The surface we are looking at is a stretch of beta strands and adjoining loops on a LURP-one-related family protein from Flavobacterium. It mixes aromatic, aliphatic and charged side chains, and the binder covering it is a nanobody.

Here is the target: MDVRIVSKTFSLSGKKNIFLDNQKLYYTITDSVGGQECVKLIDKQSNIVISIIIRDITLLQDSYTIRFLNRENKPVAFKRTEYWKHNYEGSYHDDTYTIKENAFKVYGILKNGQEIGYWLKSRNFLPTNEDNFKLSDEITDFELVLSLCLIIHEKESDKRNQG

Here is the starting nanobody: QVQLVESGGGLVQAGGSLRLSCAASGFTISTHWMHWYRQAPGKEREWVAAILSFADITHYADSVKGRFTISRDNAKNTVYLQMNSLKPEDTAVYYCNVELYRVGGGDEHYWGQGTQVTVSS

The predicted pose of the binder on its target:
């Protein structure tokens, strides 16, 4: 399945539209929770917030926390290690998920060491910026994997804005 | 256990074609990066091509783009390298390789024994 995260270069809202197999099914907004900036993943049909994604920069480590609002779970922390380039790893229930930068300077999403998602390099043709992902059809927790796609998207957006 | 067995190498005249096969066992190729490498006598092993099967994503070294095609048959757990328009500089031992990511341990590479390709001028 194909995931496309789309933003407009001149958008004042910071809203990002998320297409699954060319259907717009989700969107994001930037918000503040307890004085901390976050990205909210929202189901388009219901307008229910699925998850909140928070980047923690105060610990001299680059990490992301995913908090689901549609399920009774503890927040899931994805920590970057300096020895893994732009790699992030976290556990959810009995599974380990990894965001991994490979030798082709692209990201893979792994579940228990198996590739389940692949980031396709952004194409910046006016007036939009797009990040594309190919996801395995065998994914069992799509909302978690979509939240991981958003972490990759936020990381790549930071690179574009800072460079 | 992880095993990779290459086949299909041989002697061919320049401009000819060969198809290499890599039969994999002990893991499923569809969820791992599969590679071809080659090593000519007296040279460093060089990367040739890569495939990630579930995404149909392929990458090629510049020296083989347009001439070589990496492909797979997931039902046979096998990766192929179709080599067209062969040149004497393609003469090498060709190796199949898989990347297996170990949680907490990082990337591990497993290699086949190689298959010889010789291109005569």
């Amino acid at each position: 399945m194909d995931v496309r995260i789309v933003s407009k270069t001149f958008s004042l809202s910071g809203k990002k539209n998320i297409f699954l197999d060319n259907q717009k099914l989700y969107y994001t907004i930037t918000d503040s929770v307890g004085g901390q900036e976050c990205v909210k993943l929202i189901d388009k049909q219901s307008n229910i917030v699925i998850s909140i994604i928070i980047r923690d920069i105060t610990l001299l480590q680059d990490s992301y926390t995913i908090r689901f609002l549609n399920r009774e779970n503890k927040p899931v922390a994805f920590k970057r290690t300096e020895y893994w380039k732009h790699n992030y790893e976290g556990s959810y229930h009995d599974d380990t998920y990894t965001i991994k930068e490979n030798a082709f300077k692209v990201y893979g999403i792994l579940k228990n060491g198996q590739e389940i998602g692949y980031w396709l390099k952004s194409r910046n043709f006016l007036p939009t910026n797009e990040d594309n992902f190919k996801l395995s059809d065998e994914i069992t927790d799509f909302e978690l994997v979509l939240s991981l796609c958003l972490i990759i998207h936020e990381k790549e957006s930071d690179k574009r804005n800072q460079g | 256990q992880v095993q990779l067995v290459e086949s299909g190498g041989g002697l061919v005249q320049a401009g000819g074609s060969l198809r290499l096969s890599c039969a994999a066992s002990g893991f499923t190729i569809s969820t791992h990066w599969m590679h071809w490498y080659r090593q000519a006598p007296g040279k460093e092993r060089e990367w040739v091509a890569a495939i990630l099967s579930f995404a149909d994503i392929t990458h090629y070294a510049d020296s083989v783009k347009g001439r070589f095609t990496i492909s797979r048959d997931n039902a046979k757990n096998t990766v192929y390298l179709q080599m067209n328009s062969l040149k004497p500089e393609d003469t090498a031992v060709y190796y199949c390789n898989v990347e297996l990511y170990r949680v907490g341990g990082g990337d591990e590479h497993y290699w086949g024994q190689g298959t010889q390709v010789t291109v005569s001028s």

All the structures and binding effects we discuss come from computation, not measurement. Residues are numbered sequentially along each chain, without an antibody numbering scheme.

## Candidate 1: L52Y

We begin in CDR2, putting tyrosine in place of a leucine that rests against the target's E115 and Y118. Probably, L52Y leaves the nanobody binding far less tightly than the starting design. The variant cannot be placed reliably on the target, perhaps because the ring needs more room than this spot offers.

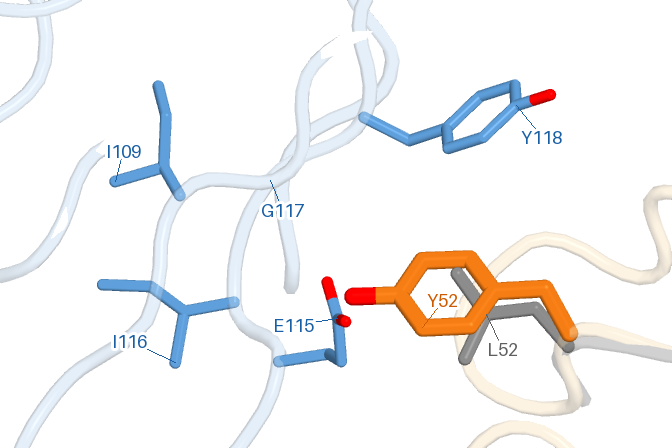
L52Y is laid onto the earlier design's pose, with the old side chain gray, the new one orange, and target residues, including E115 and Y118, blue. Here and below, any dashes link polar atoms that lie close in one sampled model; the text follows the consensus of the predictions, so the two can differ.

## Candidate 2: I57A

I57A shortens a CDR2 side chain that touches the target's Y118 and L120. Relative to the start, it makes a far poorer predicted binder. No dependable pose emerges, but alanine is plausibly too small to cover that hydrophobic pair.

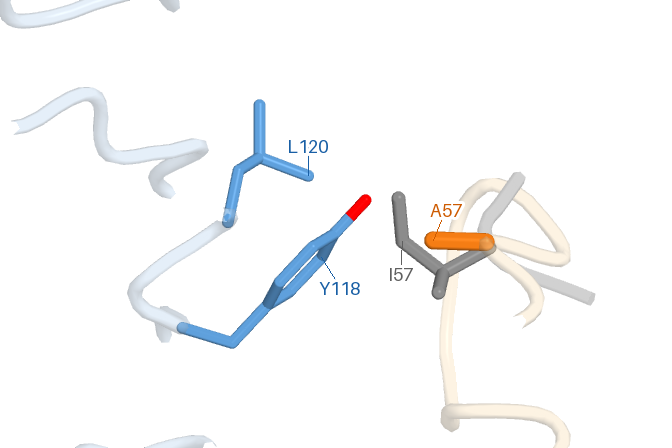
I57A is shown beside target residues Y118 and L120.

## Candidate 3: T31N

In CDR1, T31 lies against the target's Q114 and shares a backbone-to-backbone hydrogen bond with E115. After T31N, the predicted affinity is much higher. Asparagine keeps both contacts and adds a side-chain hydrogen bond to the E115 backbone, while the binder's H32 now meets Q114. The longer amide probably helps fasten the loop to this strand. We carry T31N forward.

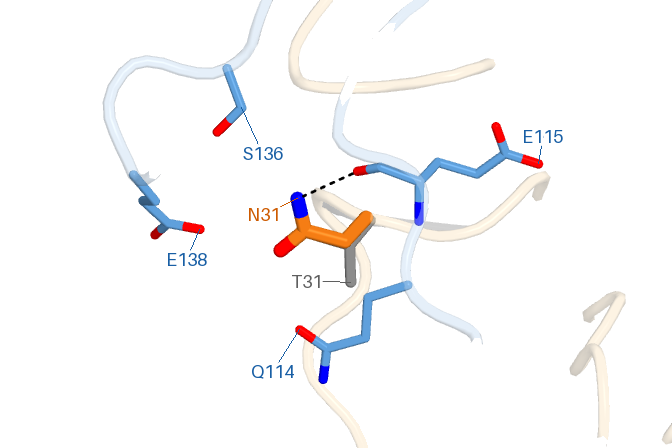
T31N is shown with target residues Q114, E115, S136 and E138.

## Candidate 4: H59I

Back in CDR2, H59 leans on F104, in a target loop. With isoleucine here, computed affinity falls far below that of the best design so far. The binding geometry is uncertain, though a branched side chain may be a poor substitute for a flat ring against phenylalanine.

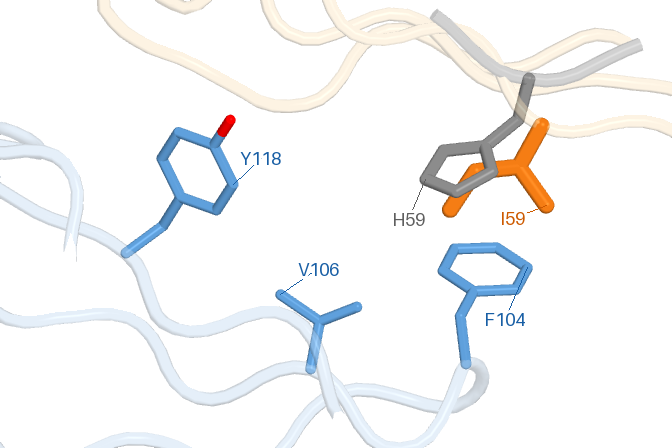
H59I is shown near target residues F104, V106 and Y118.

## Candidate 5: H59L

Now leucine replaces the same histidine beside the target's F104. The H59L complex is predicted to hold together far less tightly than the best design so far. Again we have no trustworthy pose, and the suggestion is that hydrophobicity alone is insufficient here.

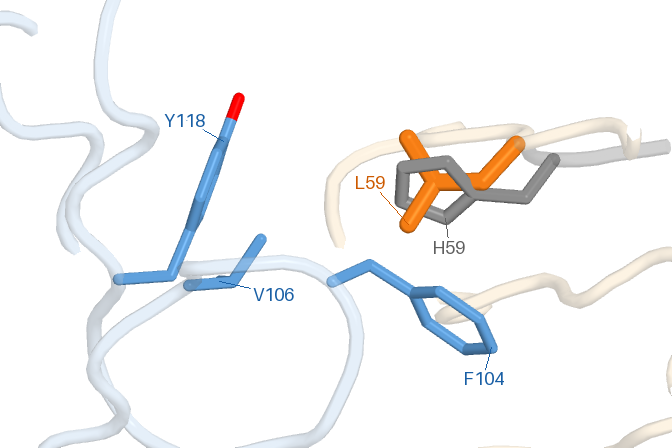
H59L is shown near target residues F104, V106 and Y118.

## Candidate 6: N31S

N31S changes the asparagine that touches the target's Q114 and bonds twice to the E115 backbone. It is expected to leave binding much weaker. Serine retains the Q114 contact and the bond between backbones, but the side-chain bond disappears, presumably because serine cannot reach.

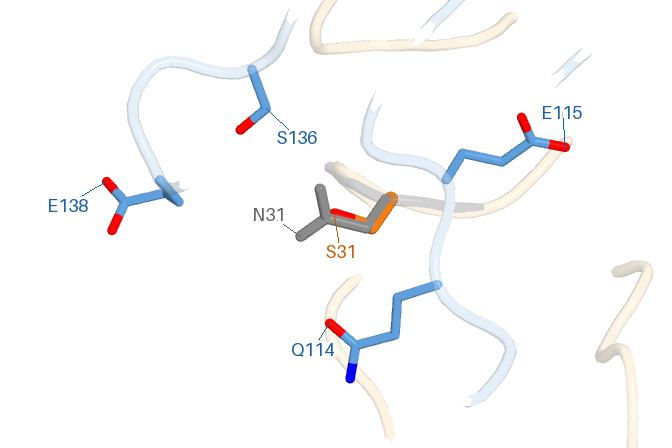
N31S appears with target residues Q114, E115, S136 and E138.

## Candidate 7: H59Q

H59Q puts a polar amide where histidine meets the target's F104. Relative to the best design so far, this makes a much poorer predicted binder. Glutamine still touches F104, so the contacts do not explain the loss. Together with isoleucine and leucine, it hints that histidine's ring matters.

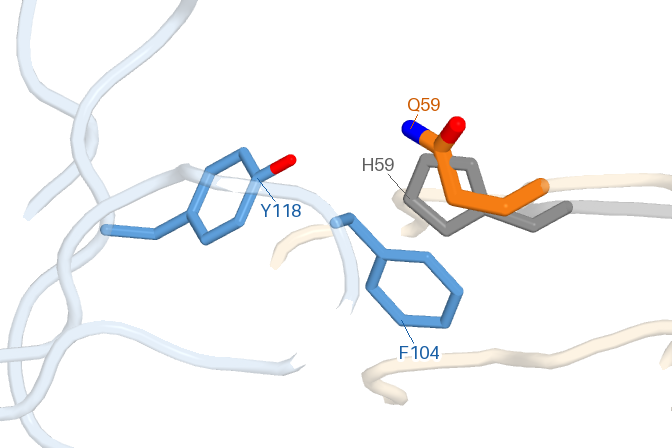
H59Q appears beside target residues F104 and Y118.

## Candidate 8: F54L

F54, in CDR2, spreads across the target's E115, I116, G117, L135 and S136. After F54L, the modelled affinity is far lower. We get no reliable placement, but leucine probably cannot reproduce the ring's broad, flat contact.

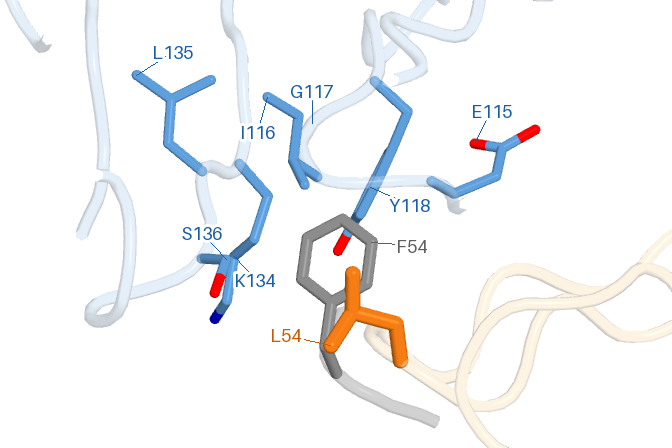
F54L appears with target residues E115 to Y118 and K134 to S136.

## Candidate 9: F54W

F54W offers a larger ring to the target patch that phenylalanine covers, around G117 and L135. With this variant, predicted affinity drops sharply against the best design so far. Tryptophan keeps the old contacts, reaches the target's K134 and hydrogen-bonds to the E115 backbone, but the binder's A55 loses touch with K134. The extra bulk may disturb the loop's fit.

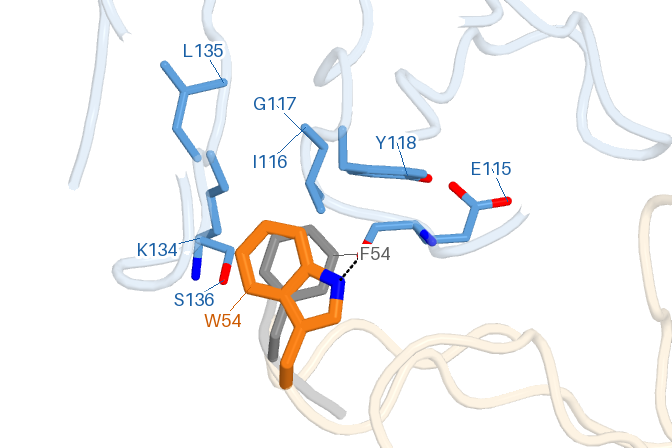
F54W appears with target residues E115 to Y118 and K134 to S136.

## Candidate 10: S30R

S30, in CDR1, has no lasting contact with the target. The S30R complex is computed to be tighter than the best design so far. Arginine forms salt bridges with the target's D137 and E138, and the binder's I57 picks up a contact with K134. A long, positive side chain likely reaches an acidic loop that serine could not. We keep S30R alongside T31N.

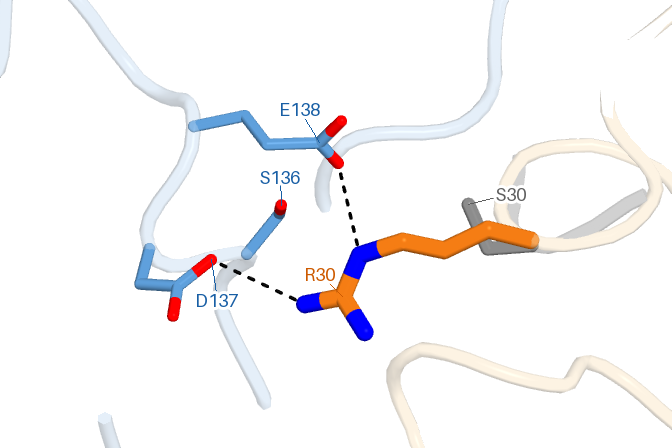
S30R is shown with target residues S136, D137 and E138.

## Candidate 11: V103P

In CDR3, proline replaces a valine that sits against the target's T96 and N112. V103P is predicted to leave the nanobody binding more tightly. Proline touches the same partners, while the binder's E99 loses its salt bridge to the target's K100. These contacts do not explain the gain; proline may steady the loop in a suitable shape. We keep this change too.

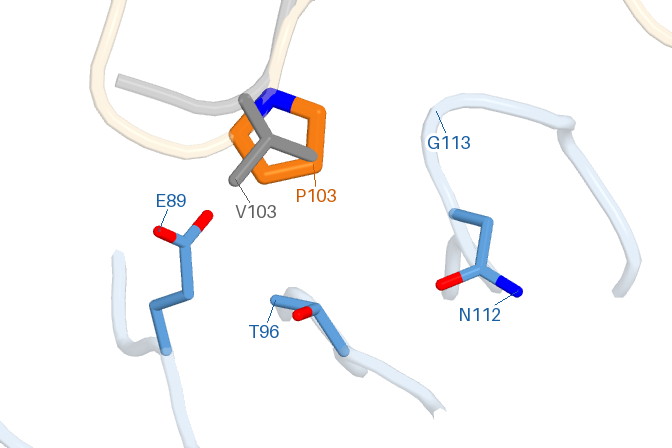
V103P is shown with target residues E89, T96, N112 and G113.

## Candidate 12: Y101F

Also in CDR3, Y101 hydrogen-bonds to the target's E89 and rests on T98, K100 and L110. Relative to the best design so far, Y101F makes a roughly equivalent predicted binder. The hydrogen bond goes and the packing stays, suggesting that the ring does most of the work. We stay with tyrosine.

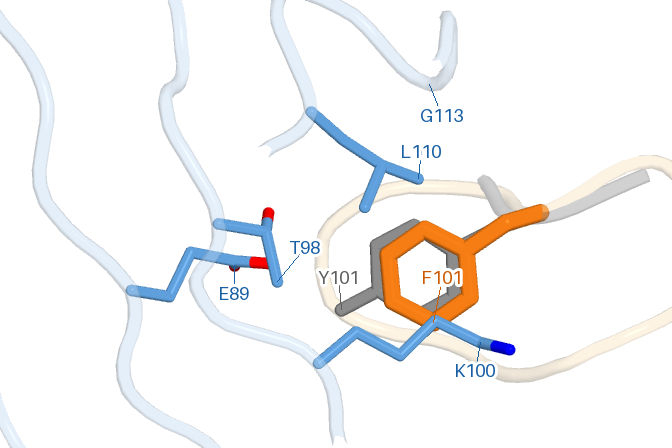
Y101F is shown among target residues E89, T98, K100 and L110.

## Candidate 13: N31F

By now, N31 hydrogen-bonds to the target's E138 as well as engaging Q114 and the E115 backbone. After N31F, the expected affinity is lower. Phenylalanine touches Q114 and E138 and preserves the bond between backbones, but both side-chain hydrogen bonds vanish, as does the bridge from the binder's R30 to the target's D137. Packing apparently cannot replace those polar links.

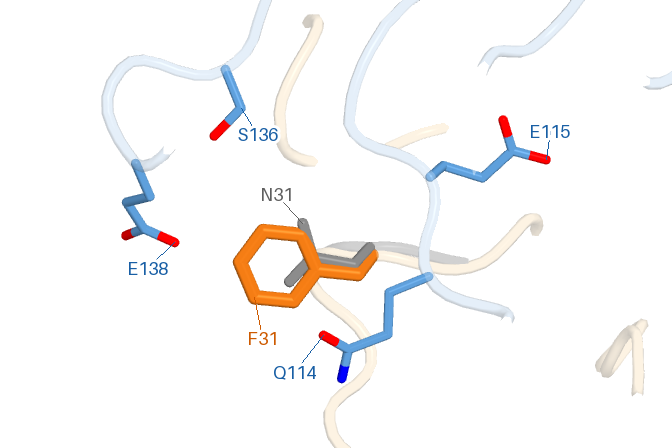
N31F is shown with target residues Q114, E115, S136 and E138.

## Candidate 14: F54Y

F54Y adds a hydroxyl to the ring lying over the target's E115 to G117, L135 and S136. For this variant, modelled affinity decreases relative to the best design so far. Tyrosine hydrogen-bonds to the target's backbone at G117 and Y118 but loses L135, while the binder's Y101 gains packing against the target's E89. Accommodating the hydroxyl may shift a closely fitted ring.

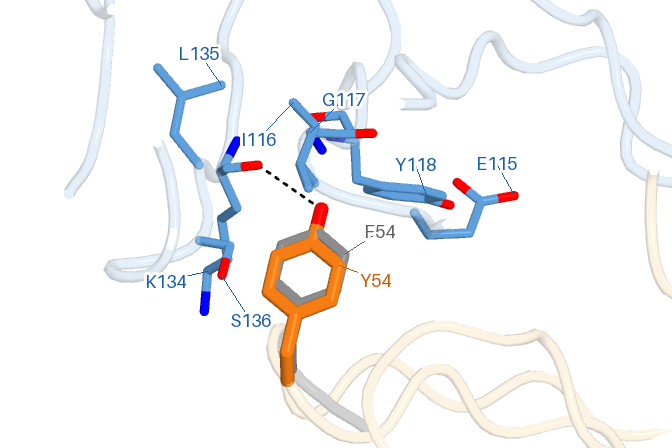
F54Y appears with target residues E115 to Y118 and K134 to S136.

## Candidate 15: A55Q

A55, in CDR2, touches the target's K134 and hydrogen-bonds to it through its own backbone. The A55Q complex is predicted to be far weaker than the best design so far. Glutamine still meets K134, but the hydrogen bond is gone, possibly because the longer side chain pushes the lysine aside.

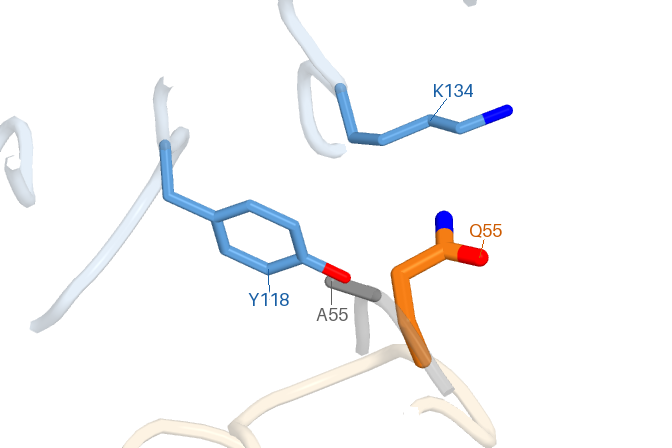
A55Q appears beside target residues Y118 and K134.

## What this target wants

The best design overall is S30R+T31N+V103P, with a confidently modelled interface and far stronger predicted binding than the start.

Here is its sequence: QVQLVESGGGLVQAGGSLRLSCAASGFTIRNHWMHWYRQAPGKEREWVAAILSFADITHYADSVKGRFTISRDNAKNTVYLQMNSLKPEDTAVYYCNVELYRPGGGDEHYWGQGTQVTVSS

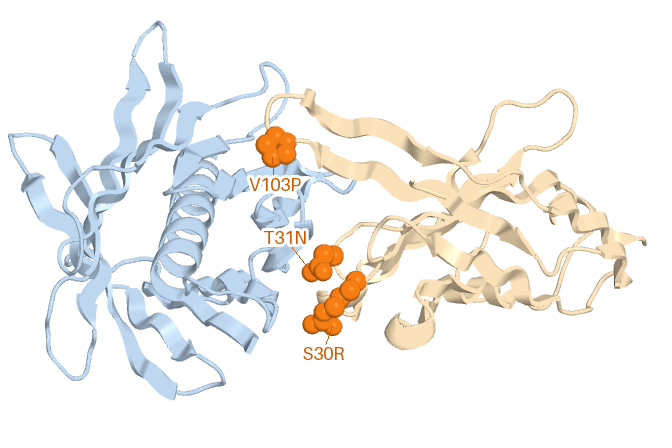
The whole final complex shows the target in pale blue and the binder in pale orange, with the side chains of S30R+T31N+V103P as orange spheres.

In CDR1, the predictions favor arginine at 30, facing the target's acidic D137 and E138, and asparagine at 31, bonding to the E115 backbone. In CDR3, they favor proline over valine at 103 and accept either tyrosine or phenylalanine at 101.

Around the target's F104 and Y118, the binder's W33, W47 and A50 supply packing, while its D107 pairs with the target's K100, though no candidate tests these positions.

CDR2 appears to need the closest fit. The predictions favor leucine at 52, phenylalanine at 54, a small alanine at 55, isoleucine at 57 and histidine at 59. They argue against adding bulk at 52, 54 or 55, trimming 54 or 57, and giving up the ring at 59. As position 54 shows, even a new hydrogen bond may not repay a change in shape.